The target is a BlaI/MecI/CopY family transcriptional regulator from Bradymonadaceae.

Target sequence: MNADVSHLGELEMTVLEYVWEHGESDVKSAHRAFGEERGITHNTVQSTFKRLWTKKLLSRHKKGHAYIYSQRVDRRELTELLVGELVAETDMHVALEAFVNLADRAGAGTLDALEALIAAKRQASDESQ

Starting nanobody, numbered sequentially along the chain: EVQLVESGGGLVQPGGSLRLSCAASGRNFSVFFMGWFRQAPGQEREFVALISPGGSIIDYSDSAKGRFTISRDNAKNTVYLQMNSLKPEDTGVYFCAAWGLLDPQFKYWGQGTQVTVSS

Predicted complex (target, then binder):
């Protein structure tokens, strides 16, 4: 069973990570950096950049005859969007129970980390009110 | 199950202002992108504005930039479009839409609210 419904494709993530590392990129630079060694065509890399731009994860501007792509979100913001996508497809109580069960199974300290994040979030909310 | 209901449309003179609201129900829309589209008679529906779930991503069409402001109140499950300096060219039916990151082509749509800018 394919889980692509819940996350970005492998090449989409490769492009995002490249842009995060370099700040910005055109298609030609990215193709040379990772596309050639993987046997991926320039057109496939170009369509991947365009998909990310359509999803609003990249911005772009023209410089001469080419688009220059820049990040619109960092890894934390992307994670929030993807988790939100999953939550939108199920009941919030079911989603929260799943997160707690996963943290419990993930090993020592993960439940403590979750508790600390909740506490920090509540403190921030109290200070904003 | 999911419903988007627009309100706030009406007749206004050129240079006037309107504030559109879109109330969402059926599930928590705080995790969706939301936006406004409009359709003039005989024209295709066109993009006006969008806002991401957290509000960090906001885009406008060229015609809306500088005159319109999109915002959202996730506690009320509502998105707003403040329209200032209205022109006859802004006349049309304004639709609210909501969509997820991974399938932006699939949108929930409202029924629309009429905006008429005329003397």
């Amino acid at each position: 069973m394919n889980a692509d419904v819940s996350h970005l494709g492998e090449l989409e993530m490769t492009v995002l990570e490249y842009v995060w590392e370099h700040g910005e990129s055109d298609v030609k630079s990215a193709h040379r950096a990772f596309g050639e060694e993987r046997g991926i065509t320039h057109n496939t890399v170009q369509s991947t950049f365009k998909r990310l731009w359509t999803k609003k994860l990249l911005s772009r501007h023209k410089k001469g005859h080419a688009y220059i792509y820049s990040q619109r979100v960092d890894r934390r913001e992307l994670t929030e969007l993807l988790v939100g996508e999953l939550v939108a497809e199920t009941d919030m109580h079911v989603a929260l129970e799943a997160f707690v069960n996963l943290a419990d199974r993930a090993g020592a300290g993960t439940l403590d980390a979750l508790e600390a994040l909740i506490a920090a979030k509540r403190q921030a909310s109290d200070e904003s009110q | 199950e999911v419903q988007l209901v627009e309100s706030g449309g009406g007749l206004v003179q050129p240079g006037g202002s309107l504030r559109l609201s879109c109330a969402a129900s059926g599930r928590n829309f705080s995790v969706f992108f939301m936006g406004w589209f409009r359709q003039a008679p005989g024209q295709e529906r066109e993009f006006v504005a969008l806002i991401s779930p957290g509000g960090s991503i906001i885009d406008y069409s060229d015609s809306a930039k500088g005159r319109f402001t999109i915002s959202r109140d996730n506690a009320k499950n509502t998105v707003y479009l403040q329209m200032n300096s209205l022109k006859p060219e802004d006349t049309g039916v304004y639709f609210c839409a909501a969509w997820g990151l991974l399938d932006p082509q699939f949108k929930y749509w409202g029924q629309g609210t009429q905006v008429t800018v005329s003397s």

All structures and effects described here come from computer models, and none has been checked by experiment.

## Design 1: I58P

The binder's Ile58, in CDR2, only grazes the target's Arg72. With I58P, binding is expected to fall sharply, and the starting nanobody remains the reference. The variant cannot be placed reliably on the target. So light a contact hardly explains this, but proline restricts the backbone and lacks an amide hydrogen, so it may distort CDR2.

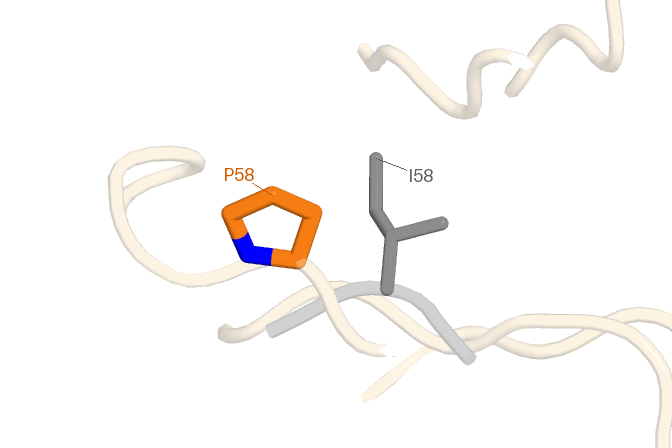
I58P, with no target residue near enough to draw; close-ups show old side chains in gray, new ones in orange and target residues in blue. Only one of the repeated predictions is pictured each time, with dashes for its possible hydrogen bonds; only those that persist from model to model count as bonds in the text.

## Design 2: L102Q

In CDR3, Leu102 rests against the target's Ser6, His7, Leu82 and Glu85. The sequence containing L102Q is predicted to bind more tightly and becomes the reference.

Gln102 hydrogen-bonds to the target's Lys55 and the backbone of His7. It still leans on Glu85 and adds a bond to it through its own backbone. This spot probably rewards an amide because it offers polar partners that leucine's side chain cannot satisfy.

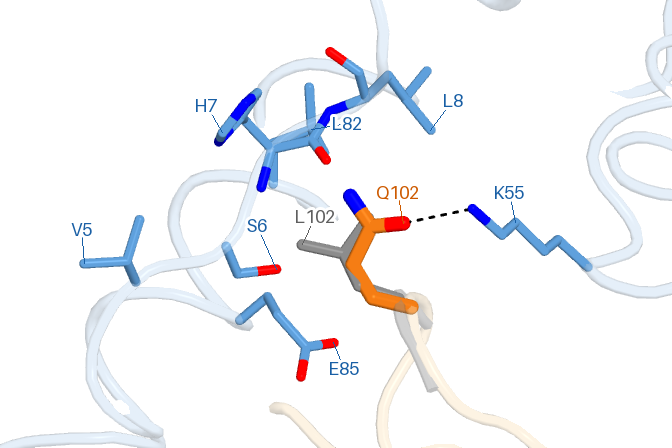
L102Q among target residues including His7, Lys55 and Glu85.

## Design 3: N28D, D59T and L101I

Asn28 in CDR1 brushes the target's Met92, and Asp59 in CDR2 forms salt bridges with its Lys56 and Arg72. Leu101 in CDR3 sits against target Lys55, Leu57, Leu81, Leu82 and Glu85, with a backbone hydrogen bond to the last.

Once these substitutions are adopted, the binder is modelled to bind far more loosely, so the reference stands. No dependable complex emerges. Threonine gives up the charge behind the salt bridges, and isoleucine branches closer to the backbone than leucine, but the effects cannot be separated.

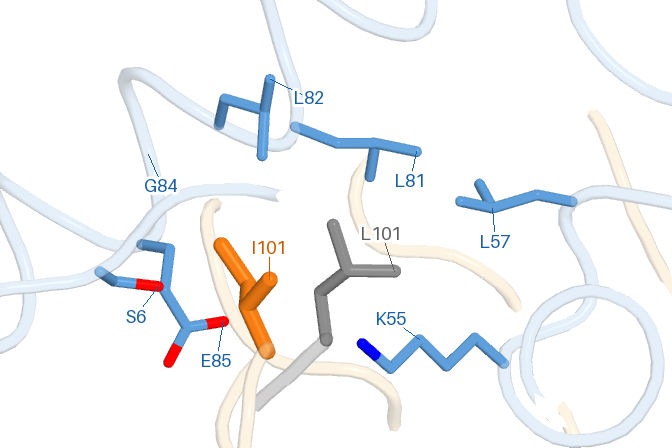
L101I laid onto the reference pose, near target Lys55, Leu57, Leu81 and Leu82.

## Design 4: Q102F

The binder's Gln102 hydrogen-bonds to target His7, Lys55 and Glu85. Q102F makes the nanobody a weaker predicted binder and is dropped.

Phe102 lies against the target's His7, Leu8, Lys55, Leu82 and Glu85 without those bonds. Elsewhere, binder Val31 reaches target Val87, while binder Phe33 and Leu101 lose touch with Lys56 and Leu57, respectively. Broader packing apparently cannot replace the polar contacts.

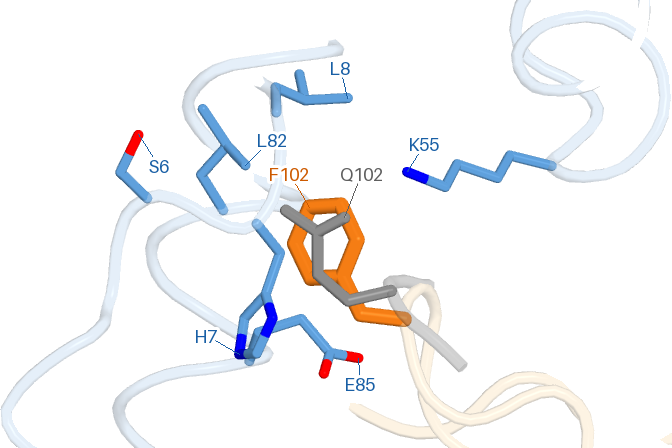
Q102F beside target His7, Leu8, Lys55, Leu82 and Glu85.

## Design 5: S56R, G100R and D103I

The binder's Ser56 in CDR2 and Gly100 in CDR3 lightly touch target Glu77 and Glu85, respectively, while Asp103 has no lasting contact. With these substitutions, binding is expected to increase, and this design becomes the reference.

Arg100 forms salt bridges with the target's Glu85 and Glu89 and rests on Ala88. Arg56 lies against target Glu77 and pairs with Glu80, though it also approaches the like-charged Arg76. Ile103 makes no lasting contact either. Long, positive side chains plausibly suit this acidic helix, although no single substitution can take the credit.

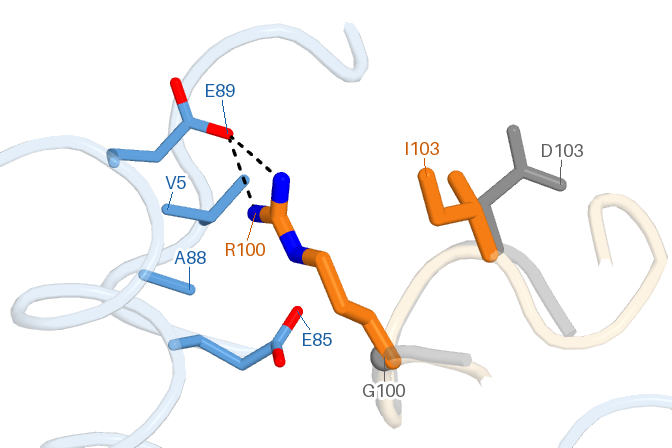
G100R and D103I, with target Val5, Glu85, Ala88 and Glu89.

## Design 6: R100N

The binder's Arg100 bridges target Glu85 and Glu89 and touches Ala88. The sequence containing R100N is predicted to bind much more loosely, so arginine stays.

The model finds no convincing placement. Asparagine is short and neutral, which rules out the salt bridges. Since earlier designs docked with glycine here, asparagine may also fit the loop poorly.

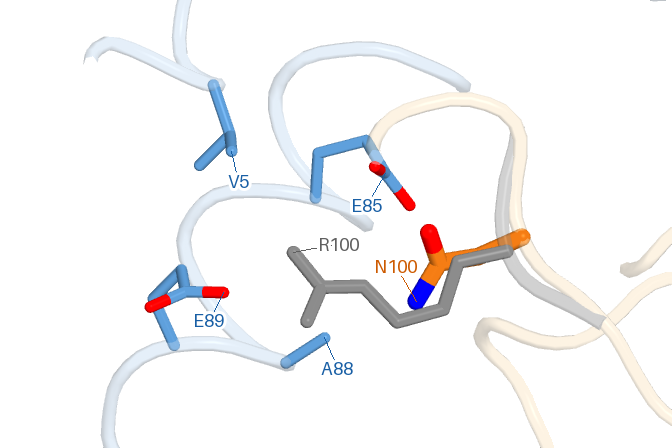
R100N laid onto the reference pose, near target Glu85, Ala88 and Glu89.

## Design 7: F33A and L101I

Phe33 in CDR1 contacts the target's Lys56 and Leu81, while Leu101 nestles among its Lys55, Leu57, Leu81 and Glu85. Once both substitutions are made, predicted binding is far weaker, and the reference is unchanged.

The binding arrangement becomes uncertain. Alanine removes a large hydrophobic surface, and isoleucine reshapes another. L101I has now appeared in two much weaker designs, but never alone, so it is only a suspect.

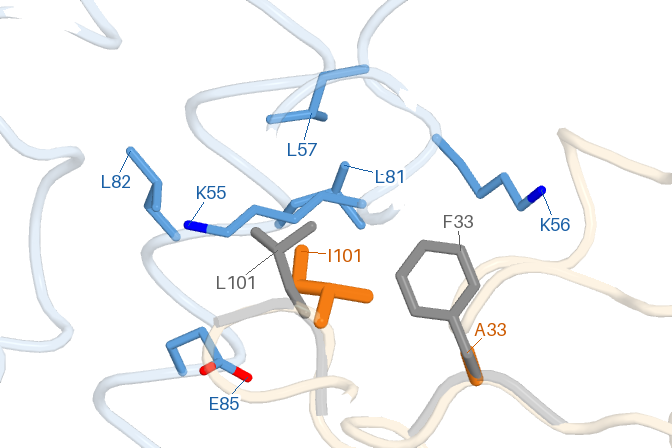
F33A and L101I laid onto the reference pose, near target Lys55, Lys56, Leu57 and Leu81.

## Design 8: R100G and Q102L

These substitutions restore starting residues in place of Arg100, which pairs with target Glu85 and Glu89, and Gln102, which bonds to His7, Lys55 and Glu85. They render the binder much less potent in the model and are discarded.

The nanobody shifts on the target. Gly100 only skims Glu85, and Leu102 touches Leu82 and Glu85, keeping just its backbone bond. Binder Arg56 also loses target Glu80. New contacts from binder Ile103 to Glu85 and from Phe106 to Ala88 and Glu89 seem unable to offset the lost polar interactions.

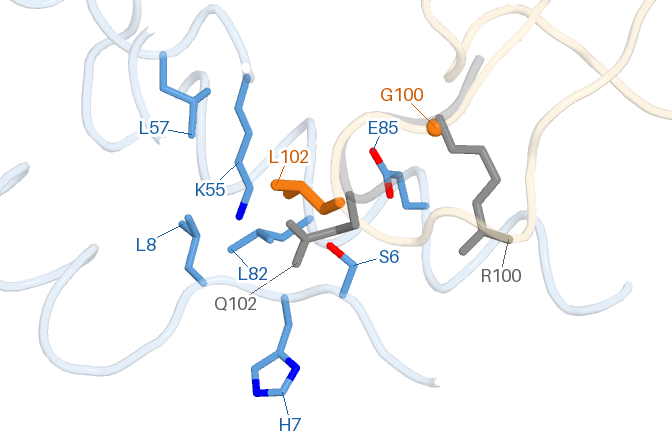
R100G and Q102L, with target residues including His7, Lys55, Leu82 and Glu85.

## Design 9: I58L

In the current reference, the binder's Ile58 hydrogen-bonds through its backbone to target Arg72. With I58L, binding is expected to stay about level, and the reference is kept.

Leu58 makes the same bond. Set beside the proline result, this suggests that backbone geometry matters more here than the exact side-chain shape.

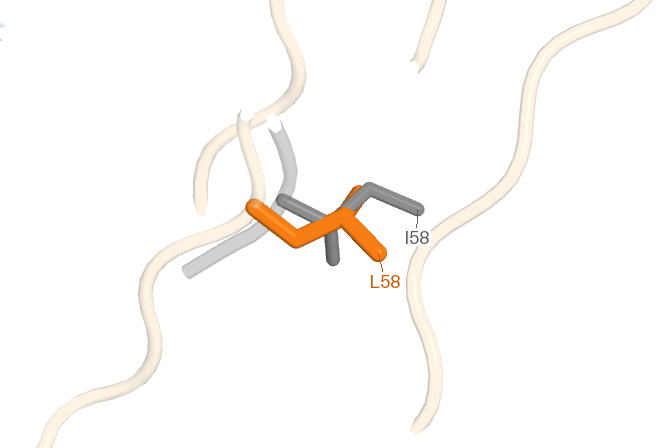
I58L, with no target residue close enough to appear.

## Design 10: L101F and F106K

Leu101 contacts target Lys55, Leu57, Leu81 and Glu85, with a backbone bond to Glu85. Phe106, also in CDR3, has no persistent contact. The sequence containing both substitutions is predicted to bind more tightly and takes over as the reference.

Phe101 keeps that packing and extends it to target Leu8 and Leu82, although the backbone bond disappears, as does the bridge from binder Arg56 to Glu80. Lys106 stays clear of the target. The larger ring probably fills this leucine-rich patch better, but a contribution from Lys106 cannot be excluded.

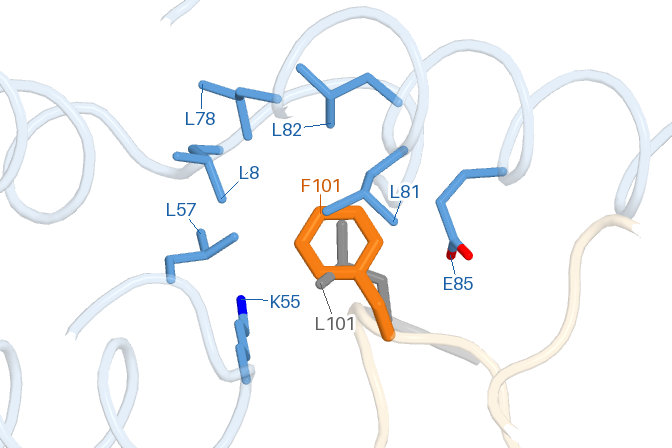
L101F among target residues including Leu8, Leu57, Leu81 and Leu82.

## Design 11: Q102L

The binder's Gln102 now bonds to target Lys55 and the backbones of Val5 and His7, and touches Glu85. Once Q102L is adopted, the binder is modelled to hold the target more loosely, so glutamine stays.

Leu102 meets target Ser6, His7, Leu8 and Glu85 without hydrogen bonds. Binder Phe101 gains a backbone bond to Glu85 but loses Leu8 and Lys55, and binder Pro104 leaves target Thr54. Glutamine's bonds may therefore also help seat the surrounding loop.

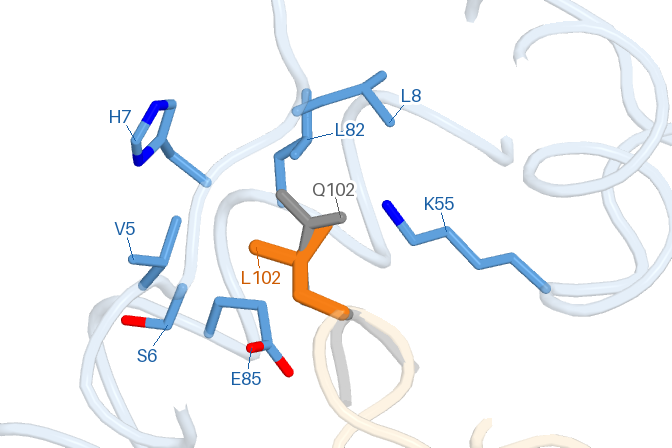
Q102L near target Val5, Ser6, His7, Leu8 and Lys55.

## Design 12: D59S, R100T and F101M

The binder's Asp59 pairs with target Lys56 and Arg72, Arg100 pairs with Glu85 and Glu89, and Phe101 covers the leucine-rich patch. Replacing all three renders predicted binding far weaker, and the reference holds.

No trustworthy complex is found. Serine and threonine cannot form salt bridges, and flexible methionine lacks the ring's broad face. Any of these losses could contribute.

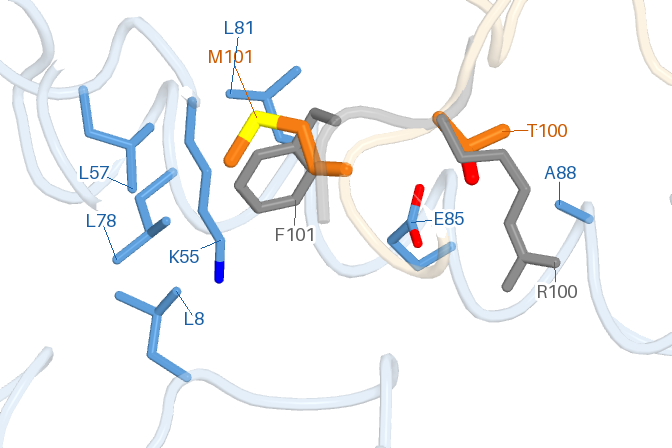
R100T and F101M laid onto the reference pose, near target Leu8, Leu57, Leu81 and Glu85.

## Design 13: N28Y and F33W

In CDR1, Asn28 touches target Val87 and hydrogen-bonds to its backbone, while Phe33 rests on target Lys56. With N28Y and F33W, binding is expected to decrease, so neither is carried forward.

Tyr28 keeps the Val87 contact but not the bond. Trp33 adds target Leu81, while binder Phe101 loses Leu8. The missing bond or crowding from the larger rings could be responsible.

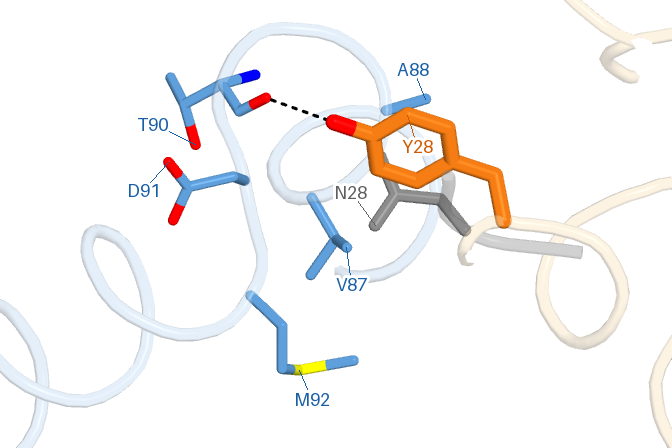
N28Y beside target residues including Val87, Ala88 and Met92.

## Design 14: V31E

Val31 in CDR1 sits against the target's Gly84 and Val87. The sequence containing V31E is predicted to bind far more loosely and is set aside.

The model cannot settle on a complex. Glutamate would press a negative charge against a nonpolar spot on an already acidic helix, which is likely costly.

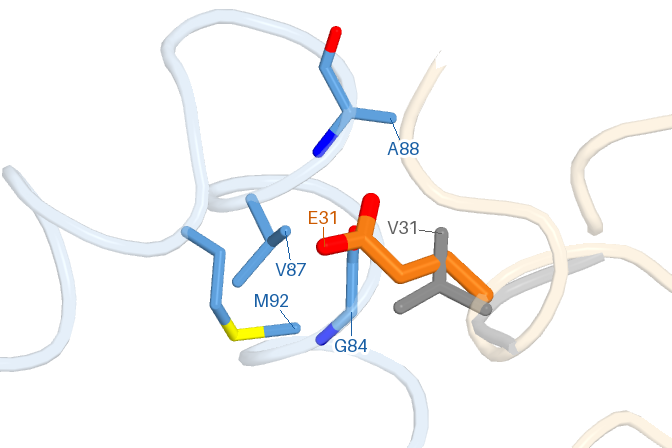
V31E laid onto the reference pose, near target Gly84, Val87 and Ala88.

## Design 15: P53E

Pro53 in CDR2 lies against target Leu81. Once P53E is adopted, predicted binding drops steeply, leaving the reference in place.

The variant has no credible docked position. Glutamate probably suits Leu81 poorly and may repel the target's nearby Glu80. Losing proline's rigidity could also loosen the loop.

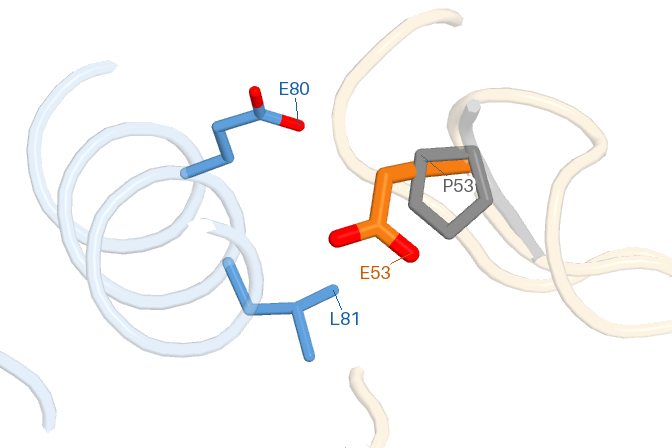
P53E laid onto the reference pose, next to target Glu80 and Leu81.

## What the predictions favor

The best design overall is design 10, carrying S56R, G100R, L101F, L102Q, D103I and F106K. It is predicted to bind far better than the starting nanobody, with a confidently modelled interface.

Final sequence: EVQLVESGGGLVQPGGSLRLSCAASGRNFSVFFMGWFRQAPGQEREFVALISPGGRIIDYSDSAKGRFTISRDNAKNTVYLQMNSLKPEDTGVYFCAAWRFQIPQKKYWGQGTQVTVSS

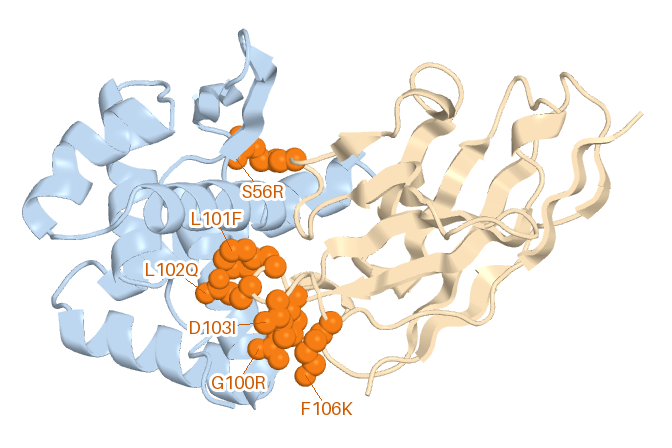
The final complex, with the target in pale blue, the binder in pale orange and the side chains that differ from the start as orange spheres.

The predictions favor a CDR3 with three neighboring roles. Arginine at 100 reaches the target's Glu85 and Glu89. A large hydrophobic residue at 101, phenylalanine in the best design, covers its Leu8, Leu57, Leu81 and Leu82. Glutamine at 102 bonds to its Lys55 and N-terminal backbone, outperforming both leucine and phenylalanine.

Around this core, the best design keeps binder Asp59 opposite target Lys56 and Arg72, with binder Leu50, Ile57 and Phe33 also against Lys56. Its Asn28 bonds to target Val87, and its Arg56 ends up paired with target Glu77. These preferences are less certain, because none of these positions was changed alone.

The models argue against glutamate at binder positions 31 and 53, where compact nonpolar residues meet the target's helix. They also disfavor asparagine at 100 and proline at 58, a position where isoleucine and leucine serve about equally well.